Target, the STAS domain-containing protein from unclassified Streptomyces: MLHVTARTGDHVTARLSEDVDLCSTPGLRAVGDRIIDEGCRHHTLDAHDTHRMDDTGITLLITWYSRLEQHGGTLRVIEVQAPSALCSCGSAWTQS
Starting binder, an antibody Fv with its VH and VL: VH: EVQLVESGGGLVQPGGSLRLSCAASGFTYELFYAHWVRQAPGKGLEWVASIIDFVSRTSYADSVKGRFTISADTSKNTAYLQMNSLRAEDTAVYYCARSRNSKEIIFDEGFGMAYWGQGTLVTVSS VL: DIQMTQSPSSLSASVGDRVTITCRASQSINIYFAWYQQKPGKAPKLLIYSTSNLQSGVPSRFSGSRSGTDFTLTISSLQPEDFATYYCQQQDLLDFIWTFGQGTKVEIK

This is the structural model for those sequences.
């Protein structure tokens, strides 16, 4: 779940979940898309608690970046853990 | 001091193989992206391959697909380019390049290749 | 593969001139640009990232802009150290593809 920690004007700061992957993407998208739809154009996402990130998660972040840039906004993803400390989540749901 | 150092270049016959290495040092943070870019003598820059190593996302220029393989070893902070079935048109200086040295996923700051090595020459000739 | 065109291939200019180099993107969305400078015998140097953002340490006479599918690098007042070859780079982050333009050699007149 994406946890908003600060919101001032069109700037938001939020904490990314421990997982940013196939399993967590629906919940992350629901919150993040709503904030973008509400017109908040400048997002800072704190990844210090994130320990799992896969290609689906990266694609979500790129998609949010593209949406924000189309409206003159920005996306920063900060405090990302070292690649050696991250893992990729495989979900049984993606196998079908 | 941030440095990228390529190695493994040399003279090889057509059909041969070489493995290039790009060792990174002086970075405060591990890098998410690694790239190989080549430049034939007197020619422009040509992107060759890229990797996000922890999710095994790779991409290749059409001119090298099926012949070249990019990989990385995050424990050694090193990227590799395995080049097989080399051709005369692969003759070039090969640069490695990396995103900025930060704890950020590269969107605004990392769309550019901010760090470059000195290059290593690969010559494919009989 | 993504197709794009960089123009001109070369130009001659004097110190103090305004210089403009253009790259045309293959598509209008999900494409991002960077600009690089390269001097003979040296690795390229990043000037502009994400279309218009100036890389740290790059002089303010360099700027990047966009109009539709045309991306432009401008040097407002050419300096002696700016004689070099310039490359645009088109970036497709969803397909993970990075493509350089053919280059523009800026020579002293």
């Amino acid at each position: 779940m994406l946890h908003v920690t600060a919101r001032t004007g069109d700037h938001v700061t939020a904490r990314l979940s421990e997982d940013v992957d196939l399993c967590s993407t629906p919940g992350l998208r629901a919150v993040g898309d709503r904030i973008i739809d509400e017109g908040c154009r400048h997002h800072t996402l704190d990844a210090h608690d994130t320990h799992r990130m896969d290609d689906t998660g990266i694609t979500l972040l790129i998609t949010w970046y593209s949406r924000l840039e189309q409206h003159g906004g920005t996306l920063r993803v900060i405090e990302v853990q070292a690649p050696s400390a991250l893992c990729s989540c495989g979900s049984a749901w993606t196998q079908s | 001091e941030v440095q990228l150092v390529e190695s493994g270049g040399g003279l090889v016959q057509p059909g041969g193989s070489l493995r290039l290495s790009c060792a990174a040092s002086g970075f405060t943070y591990e890098l998410f992206y690694a790239h190989w870019v080549r430049q034939a003598p007197g020619k422009g820059l040509e992107w060759v391959a890229s990797i996000i190593d922890f999710v095994s996302r790779t991409s290749y220029a059409d001119s090298v697909k099926g012949r070249f393989t990019i990989s990385a070893d995050t424990s050694k902070n090193t990227a590799y380019l395995q080049m097989n079935s080399l051709r005369a048109e692969d003759t070039a200086v090969y640069y490695c390049a990396r995103s900025r040295n930060s704890k950020e996923i590269i969107f605004d700051e990392g769309f550019g290749m901010a760090y470059w090595g000195q290059g290593t020459l690969v010559t494919v000739s009989s | 593969d993504i197709q794009m065109t960089q123009s001109p291939s070369s130009l001659s200019a004097s110190v103090g001139d305004r210089v403009t180099i253009t790259c045309r993107a293959s598509q209008s969305i999900n494409i991002y640009f960077a600009w690089y400078q390269q001097k003979p015998g040296k690795a390229p140097k990043l000037l502009i990232y994400s279309t218009s953002n100036l890389q740290s340490g790059v002089p303010s006479r360099f700027s990047g802009s966009r109009s539709g599918t045309d991306f432009t690098l401008t040097i407002s007042s050419l300096q002696p150290e700016d004689f070099a070859t310039y490359y645009c780079q088109q970036q497709d982050l969803l397909d993970f593809i990075w493509t350089f333009g053919q280059g523009t050699k800026v020579e002293i007149k």

So, here is the site. On the target, a helix offers I58, L61, I62 and Y65, the strand beside it offers L75 and V77, and M53, V80 and P83 sit in nearby loops. That makes a greasy surface, and charges ring it: D54, D55, E69 and E79 are acidic, R76 is basic. Numbering runs straight along each chain, and I'll say VH or VL whenever a residue belongs to the binder.

The starting binder meets this surface mostly through its heavy chain. VH F107, in CDR-H3, sits among the target's L61, I62, Y65, L75 and V77. VH R57 pairs with the target's D55, VH K103 with E79, and VH E104 with R76. The light chain adds VL Y32, S50, L93 and L94 around Y65 and I62. Nothing here is measured in a lab: the structures are modelled, and each effect is called from how well a structure prediction model rates the interface.

We begin with three substitutions together, VH R57Q, K103N and I105M. Upon making them, the complex with the target is predicted to form less readily. In the parent sequence, R57 and K103 form salt bridges with the target's D55 and E79, the K103 backbone hydrogen-bonds with E79 and V80, and I105 packs against M53, V77 and V80. The new model is too uncertain for us to read any replacement contacts. Losing two positive charges that face acids probably hurts, but the three changes can't be separated. The parent sequence stays.

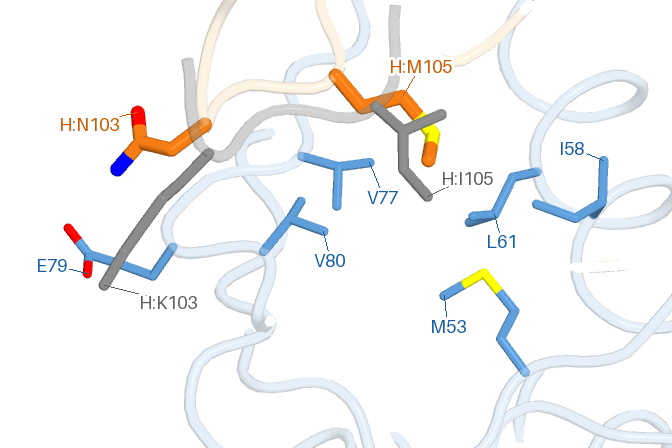
VH I105M and K103N near the target's M53, V77, E79 and V80, with the old side chains gray, the new ones orange and the target's residues blue. Throughout, dashed lines are the polar contacts of just the one model drawn; the discussion ignores those that don't recur across predictions.

Next, VH F54Y in CDR-H2 with VL D92Q in CDR-L3. The binder bearing both is predicted to stick to the target about as well as the running best. F54 rests on the target's M53, P83 and L86; Y54 keeps M53 and P83, and its side chain hydrogen-bonds to the backbone of Q81. VL position 92 has no lasting contact either way. The whole pose moves, though, and the salt bridges from VH K103 to E79 and from VH E104 to R76 disappear. Perhaps the tyrosine's new bond and those losses roughly cancel. Neither substitution is carried forward.

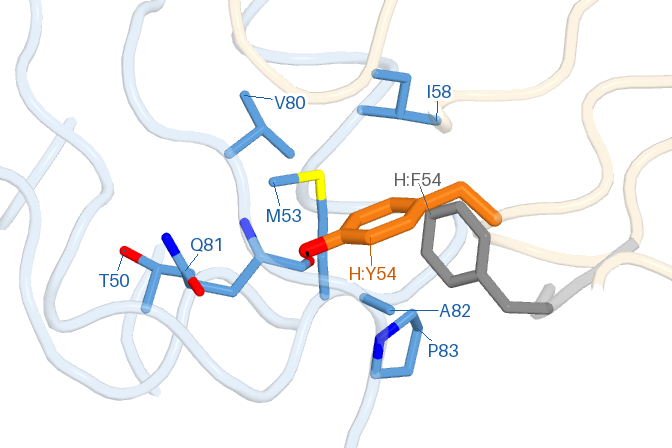
VH F54Y near the target's M53, V80, Q81 and P83.

Now VH L31F, I106D and D108A, looked at as one design. Predicted call: enhances binding. L31 only grazes the target's P83, and F31 finds no lasting partner. I106 has no steady contact, while D106 comes lightly against L75 and R76. D108 sits loosely by Y65, T74 and L75, and A108 packs on Y65. The pose shifts as well, and the VH F107 backbone now hydrogen-bonds with the backbone of L75. My guess is that an acid near basic R76, and no acid against the ring of Y65, both suit the site, but nothing here isolates either one. All three substitutions join the parent sequence.

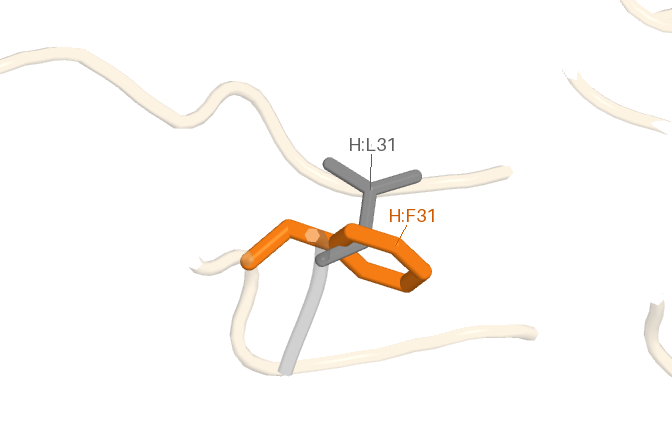
VH L31F, with the old binder laid onto the new pose and no target residue close enough to be drawn.

On that new parent sequence we try VH E30S, D53N and A108D. Upon these substitutions, the complex is predicted to form less readily. E30 packs on the target's S91, whereas S30 just brushes A82. Position 53 has no steady contact before or after. D108 still packs on Y65 and even gains a hydrogen bond to it. Elsewhere the pose moves, and the backbone bond between VH F107 and L75 is lost, as are VL hydrogen bonds to Q70 and S66. Restoring a charge beside a largely greasy patch may cost more than its hydrogen bond returns, though the other two changes cloud that. None of the three is kept.

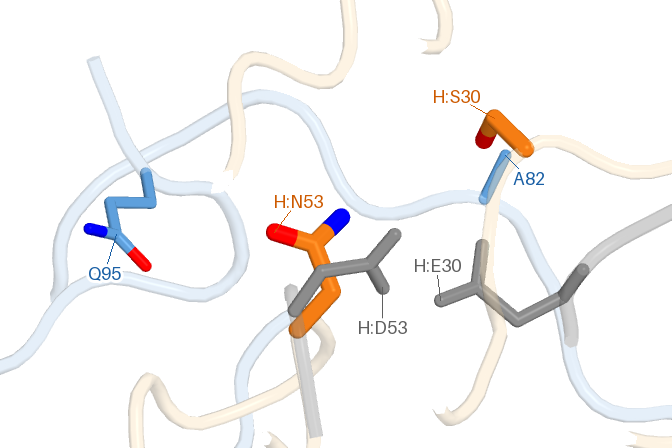
VH E30S and D53N near the target's A82 and Q95, with the old binder laid onto the new pose.

Here VH F54Y comes back, this time with VL I31N in CDR-L1. The binder bearing the pair is predicted to stick to the target far better than the running best. F54 packs on the target's M53 and W93; Y54 packs on M53, V80 and P83. VL I31 touches nothing steadily, but N31 packs on E69 and hydrogen-bonds to it. VH E30 also settles against V80, Q81 and A82, while VL N30 and Y32 give up their hydrogen bonds to Q70 and S66. A polar asparagine plausibly suits acidic E69 better than a greasy isoleucine does. Still, the pose shifts and the two changes arrive together, so they share the credit. Both go into the parent sequence.

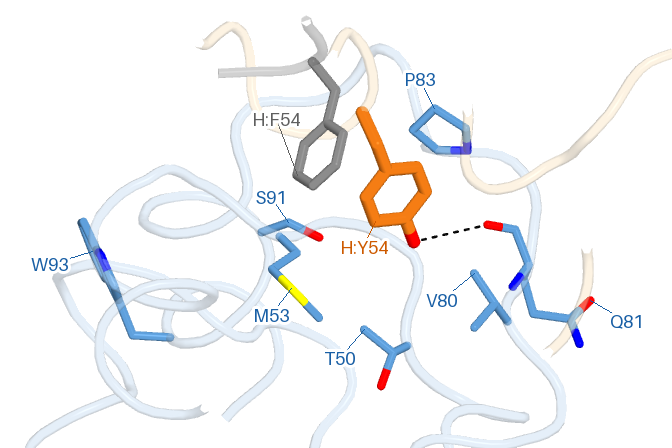
VH F54Y near the target's M53, V80, P83 and W93.

Let's look at VH E30N and V55T with VL L94F. Predicted call: reduces binding, and by a lot. E30 packs on the target's V80, Q81 and A82, but N30 only skims V80. V55, in CDR-H2, packs on M53, D54 and I58; T55 keeps the first two and loses I58. VL F94 reaches further than L94 did, adding T63 and S66 to I62. VH R57 loses its salt bridge with D55. With three changes at once, we can't say which does the damage. The parent sequence stands.

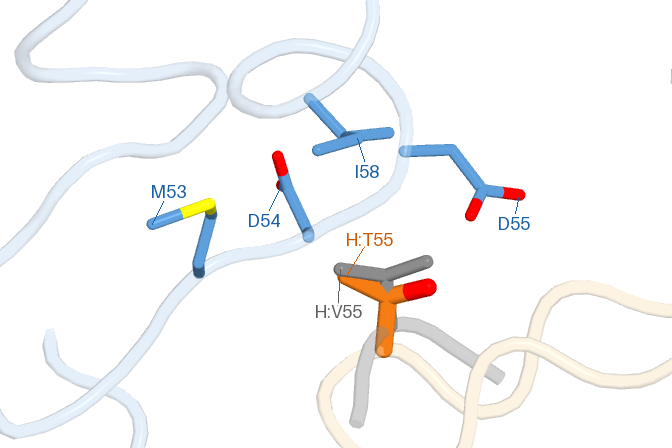
VH V55T near the target's M53, D54, D55 and I58.

Take VH E30N away and we have VH V55T with VL L94F. Upon this pair, the complex is again predicted to form far less readily. T55 now holds all three of valine's contacts, M53, D54 and I58, and adds a hydrogen bond to the target's D55. VL F94 packs on I62 and T63. Yet VH E30, itself unchanged, lets go of V80, Q81 and A82. So the large drop doesn't need E30N, and the local contacts at 55 and 94 don't explain it by themselves. Neither substitution is kept.

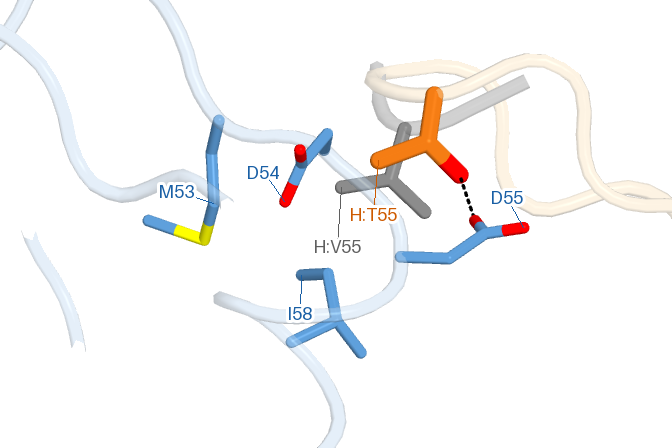
VH V55T, made alongside VL L94F, near the target's M53, D54, D55 and I58.

Now VH V55T entirely alone. The binder bearing it is predicted to stick to the target far worse than the running best. T55 keeps D54 and I58, loses M53 and gains a hydrogen bond to the target's D55. Around it, VH R57 drops its salt bridge with that same D55, and VH E30 loses V80 and Q81. This one isolates the change: trading a methyl group for a hydroxyl is enough. Most likely a polar group is a poor fit beside M53 and I58, and the extra hydrogen bond doesn't pay for it. Valine stays.

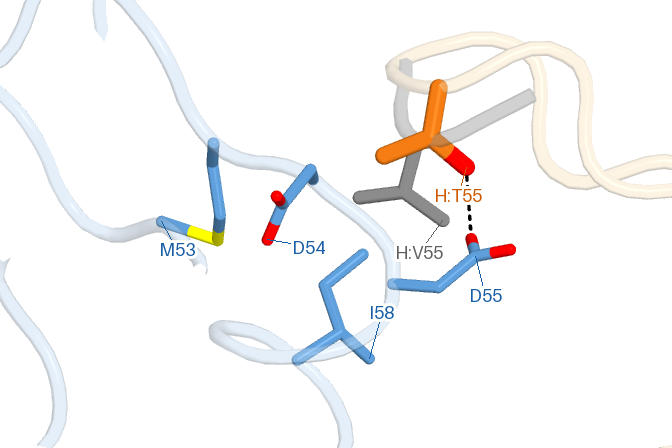
VH V55T as a single substitution near the target's M53, D54, D55 and I58.

And the other half by itself, VL L94F. Predicted call: reduces binding, plainly rather than drastically. L94 packs on the target's I62, and F94 packs on I62, T63 and S66. On the heavy chain, R57 loses its hydrogen bond to T59. So we see more contact at the site and a poorer prediction, which the contacts don't explain. The larger ring may simply be too bulky here. Leucine stays.

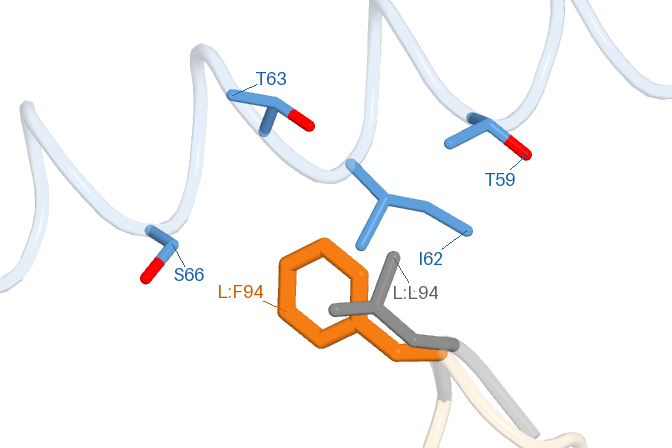
VL L94F near the target's T59, I62, T63 and S66.

Another trio: VH E30N, V55T and R100K. Upon these, the complex is predicted to form far less readily. N30 loses all of E30's contacts with V80, Q81 and A82. T55 keeps D54 and I58 but not M53. Position 100, in CDR-H3, has no steady contact as arginine or as lysine. V55T alone already gives a large drop, so it probably accounts for much of this one, and what E30N adds stays unclear. The parent sequence is unchanged.

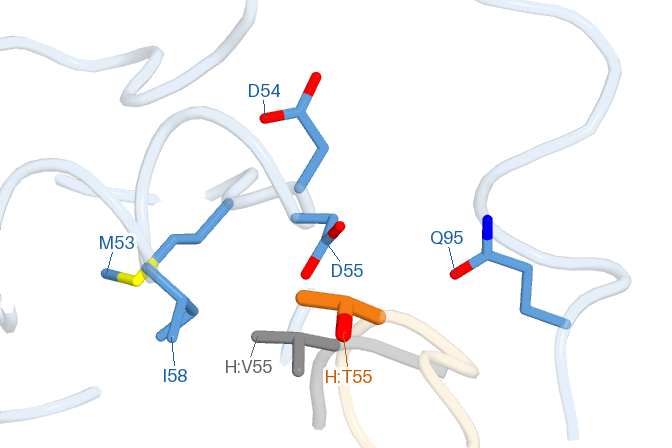
VH V55T, made alongside E30N and R100K, near the target's M53, D54, D55 and I58.

VH V55T once more, with VL W98Y. The binder bearing both is predicted to stick to the target far worse than the running best. T55 packs on D54, D55 and I58 and hydrogen-bonds to D55, but it leaves M53. VL position 98 has no steady contact before or after. VH E30 loses V80 and Q81 again, as it does with V55T alone. The threonine looks like the likelier cause, though W98Y isn't tested separately. Neither is carried forward.

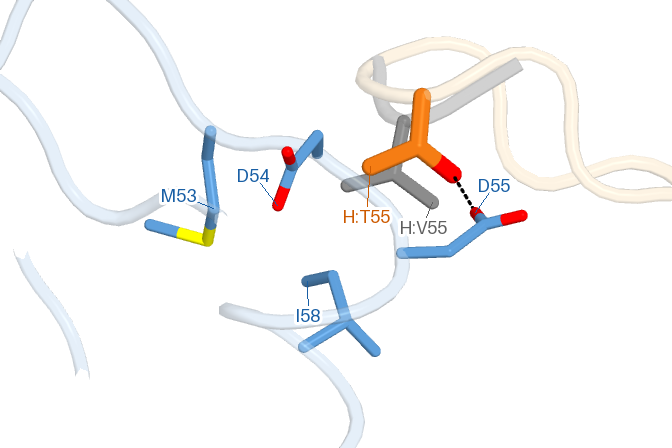
VH V55T, made alongside VL W98Y, near the target's M53, D54, D55 and I58.

Now a single change in CDR-H3, VH S99G. Predicted call: enhances binding. Neither serine nor glycine has a steady contact with the target. The visible difference is at VH R57, which now packs on D55 and loses its hydrogen bond to T59. That hardly explains the gain. Glycine has no side chain, so the loop may settle more easily, but that is only an inference. G99 joins the parent sequence.

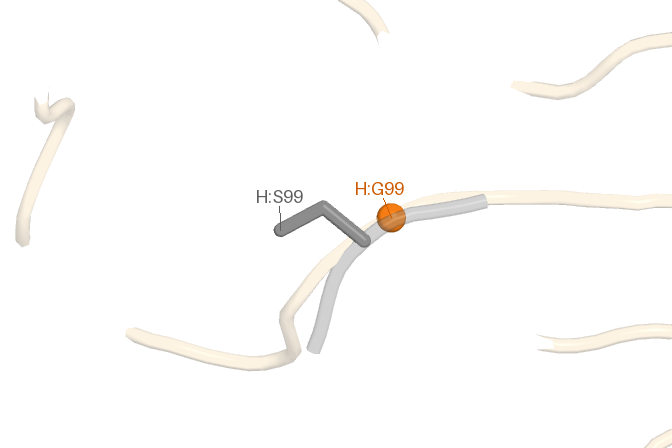
VH S99G, with no target residue close enough to be drawn.

On this parent sequence we test VH V55T with VL Q91Y. Upon the pair, the complex is predicted to form far less readily. T55 packs on D54 and I58, without M53. VL position 91 doesn't steadily touch the target as glutamine or as tyrosine. Further off, VH D106 loses R76, and VH F107 loses both its packing and its backbone hydrogen bond with L75. A polar threonine in a partly greasy spot is again the plausible problem, with Q91Y's share unknown. Both are dropped.

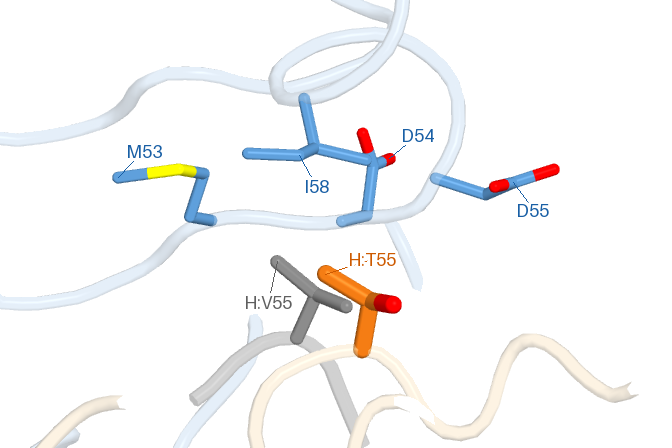
VH V55T, made alongside VL Q91Y, near the target's M53, D54, D55 and I58.

Two phenylalanines next, VH I52F and VL L94F. The binder bearing them is predicted to stick to the target worse than the running best. VH I52 has no steady contact, and F52 packs on I58. VL L94 lightly touches T59 and I62 in this parent sequence, while F94 packs firmly on both and on T63. Once more, added aromatic contact comes with a poorer prediction. Excess bulk would fit, but I52F isn't tested alone. The parent sequence stays.

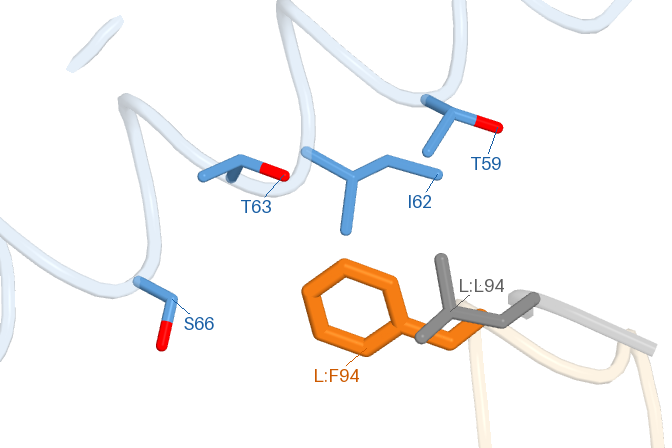
VL L94F, made alongside VH I52F, near the target's T59, I62, T63 and S66.

And VH V55T with VL L94F, now with G99 in place. Predicted call: reduces binding, plainly this time, where the same pair caused a large drop before G99. T55 keeps M53, D54 and I58, and F94 packs on I62 and T63. What goes missing is the salt bridge between VH R57 and the target's D55. Losing that charge pairing may contribute. Neither substitution is kept.

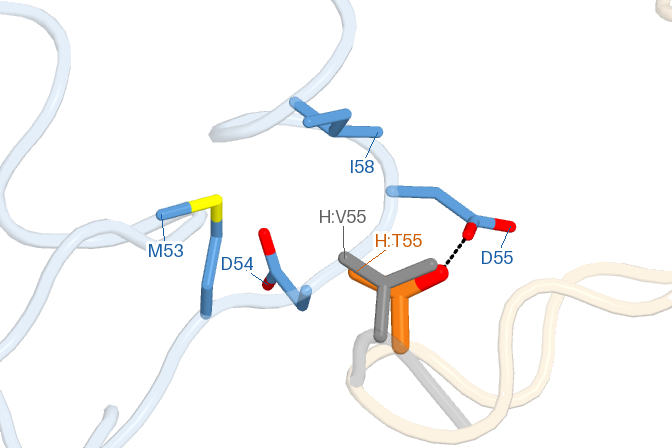
VH V55T, made alongside VL L94F in the later parent sequence, near the target's M53, D54, D55 and I58.

That leaves the design with VH S99G as the overall best, predicted to bind far better than the starting binder. It carries VH L31F, F54Y, S99G, I106D and D108A, plus VL I31N.

Best design, VH and VL: VH: EVQLVESGGGLVQPGGSLRLSCAASGFTYEFFYAHWVRQAPGKGLEWVASIIDYVSRTSYADSVKGRFTISADTSKNTAYLQMNSLRAEDTAVYYCARGRNSKEIDFAEGFGMAYWGQGTLVTVSS VL: DIQMTQSPSSLSASVGDRVTITCRASQSINNYFAWYQQKPGKAPKLLIYSTSNLQSGVPSRFSGSRSGTDFTLTISSLQPEDFATYYCQQQDLLDFIWTFGQGTKVEIK

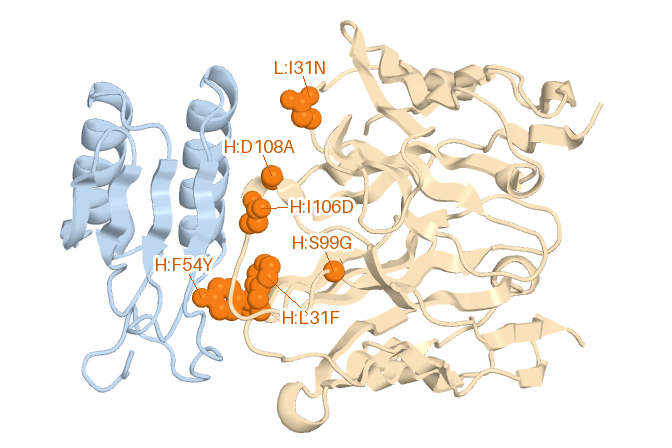
The whole final complex, with the target pale blue, the binder pale orange and the side chains that differ from the start shown as orange spheres.

So what does this target want from a binder? The predictions favor a greasy core with charges placed around it. At the core, VH F107 packs among I58, L61, I62, Y65 and L75; it is never varied, so its importance is inferred from its contacts. VH 55 is the clearest lesson: keep a small nonpolar side chain there, because threonine lowers the prediction alone and in every combination. VL 94 favors leucine, and phenylalanine does worse even when it touches more.

Around that core, match the charges. The modelled interface has VH R57 facing D55, VH E104 facing R76, and VH D106 near R76 too. Avoid giving up the positive charges at VH 57 and 103, with the caution that they are only tested together. VH 54 suits an aromatic, and tyrosine does well alongside VL N31, whose polar side chain meets E69. At VH 108, small alanine looks better than aspartate, though only in mixed sets. Glycine at VH 99 helps without touching the target, so the shape of the loop may matter as well as its contacts. And don't count contacts alone: several substitutions here gain some and are still predicted to bind less well.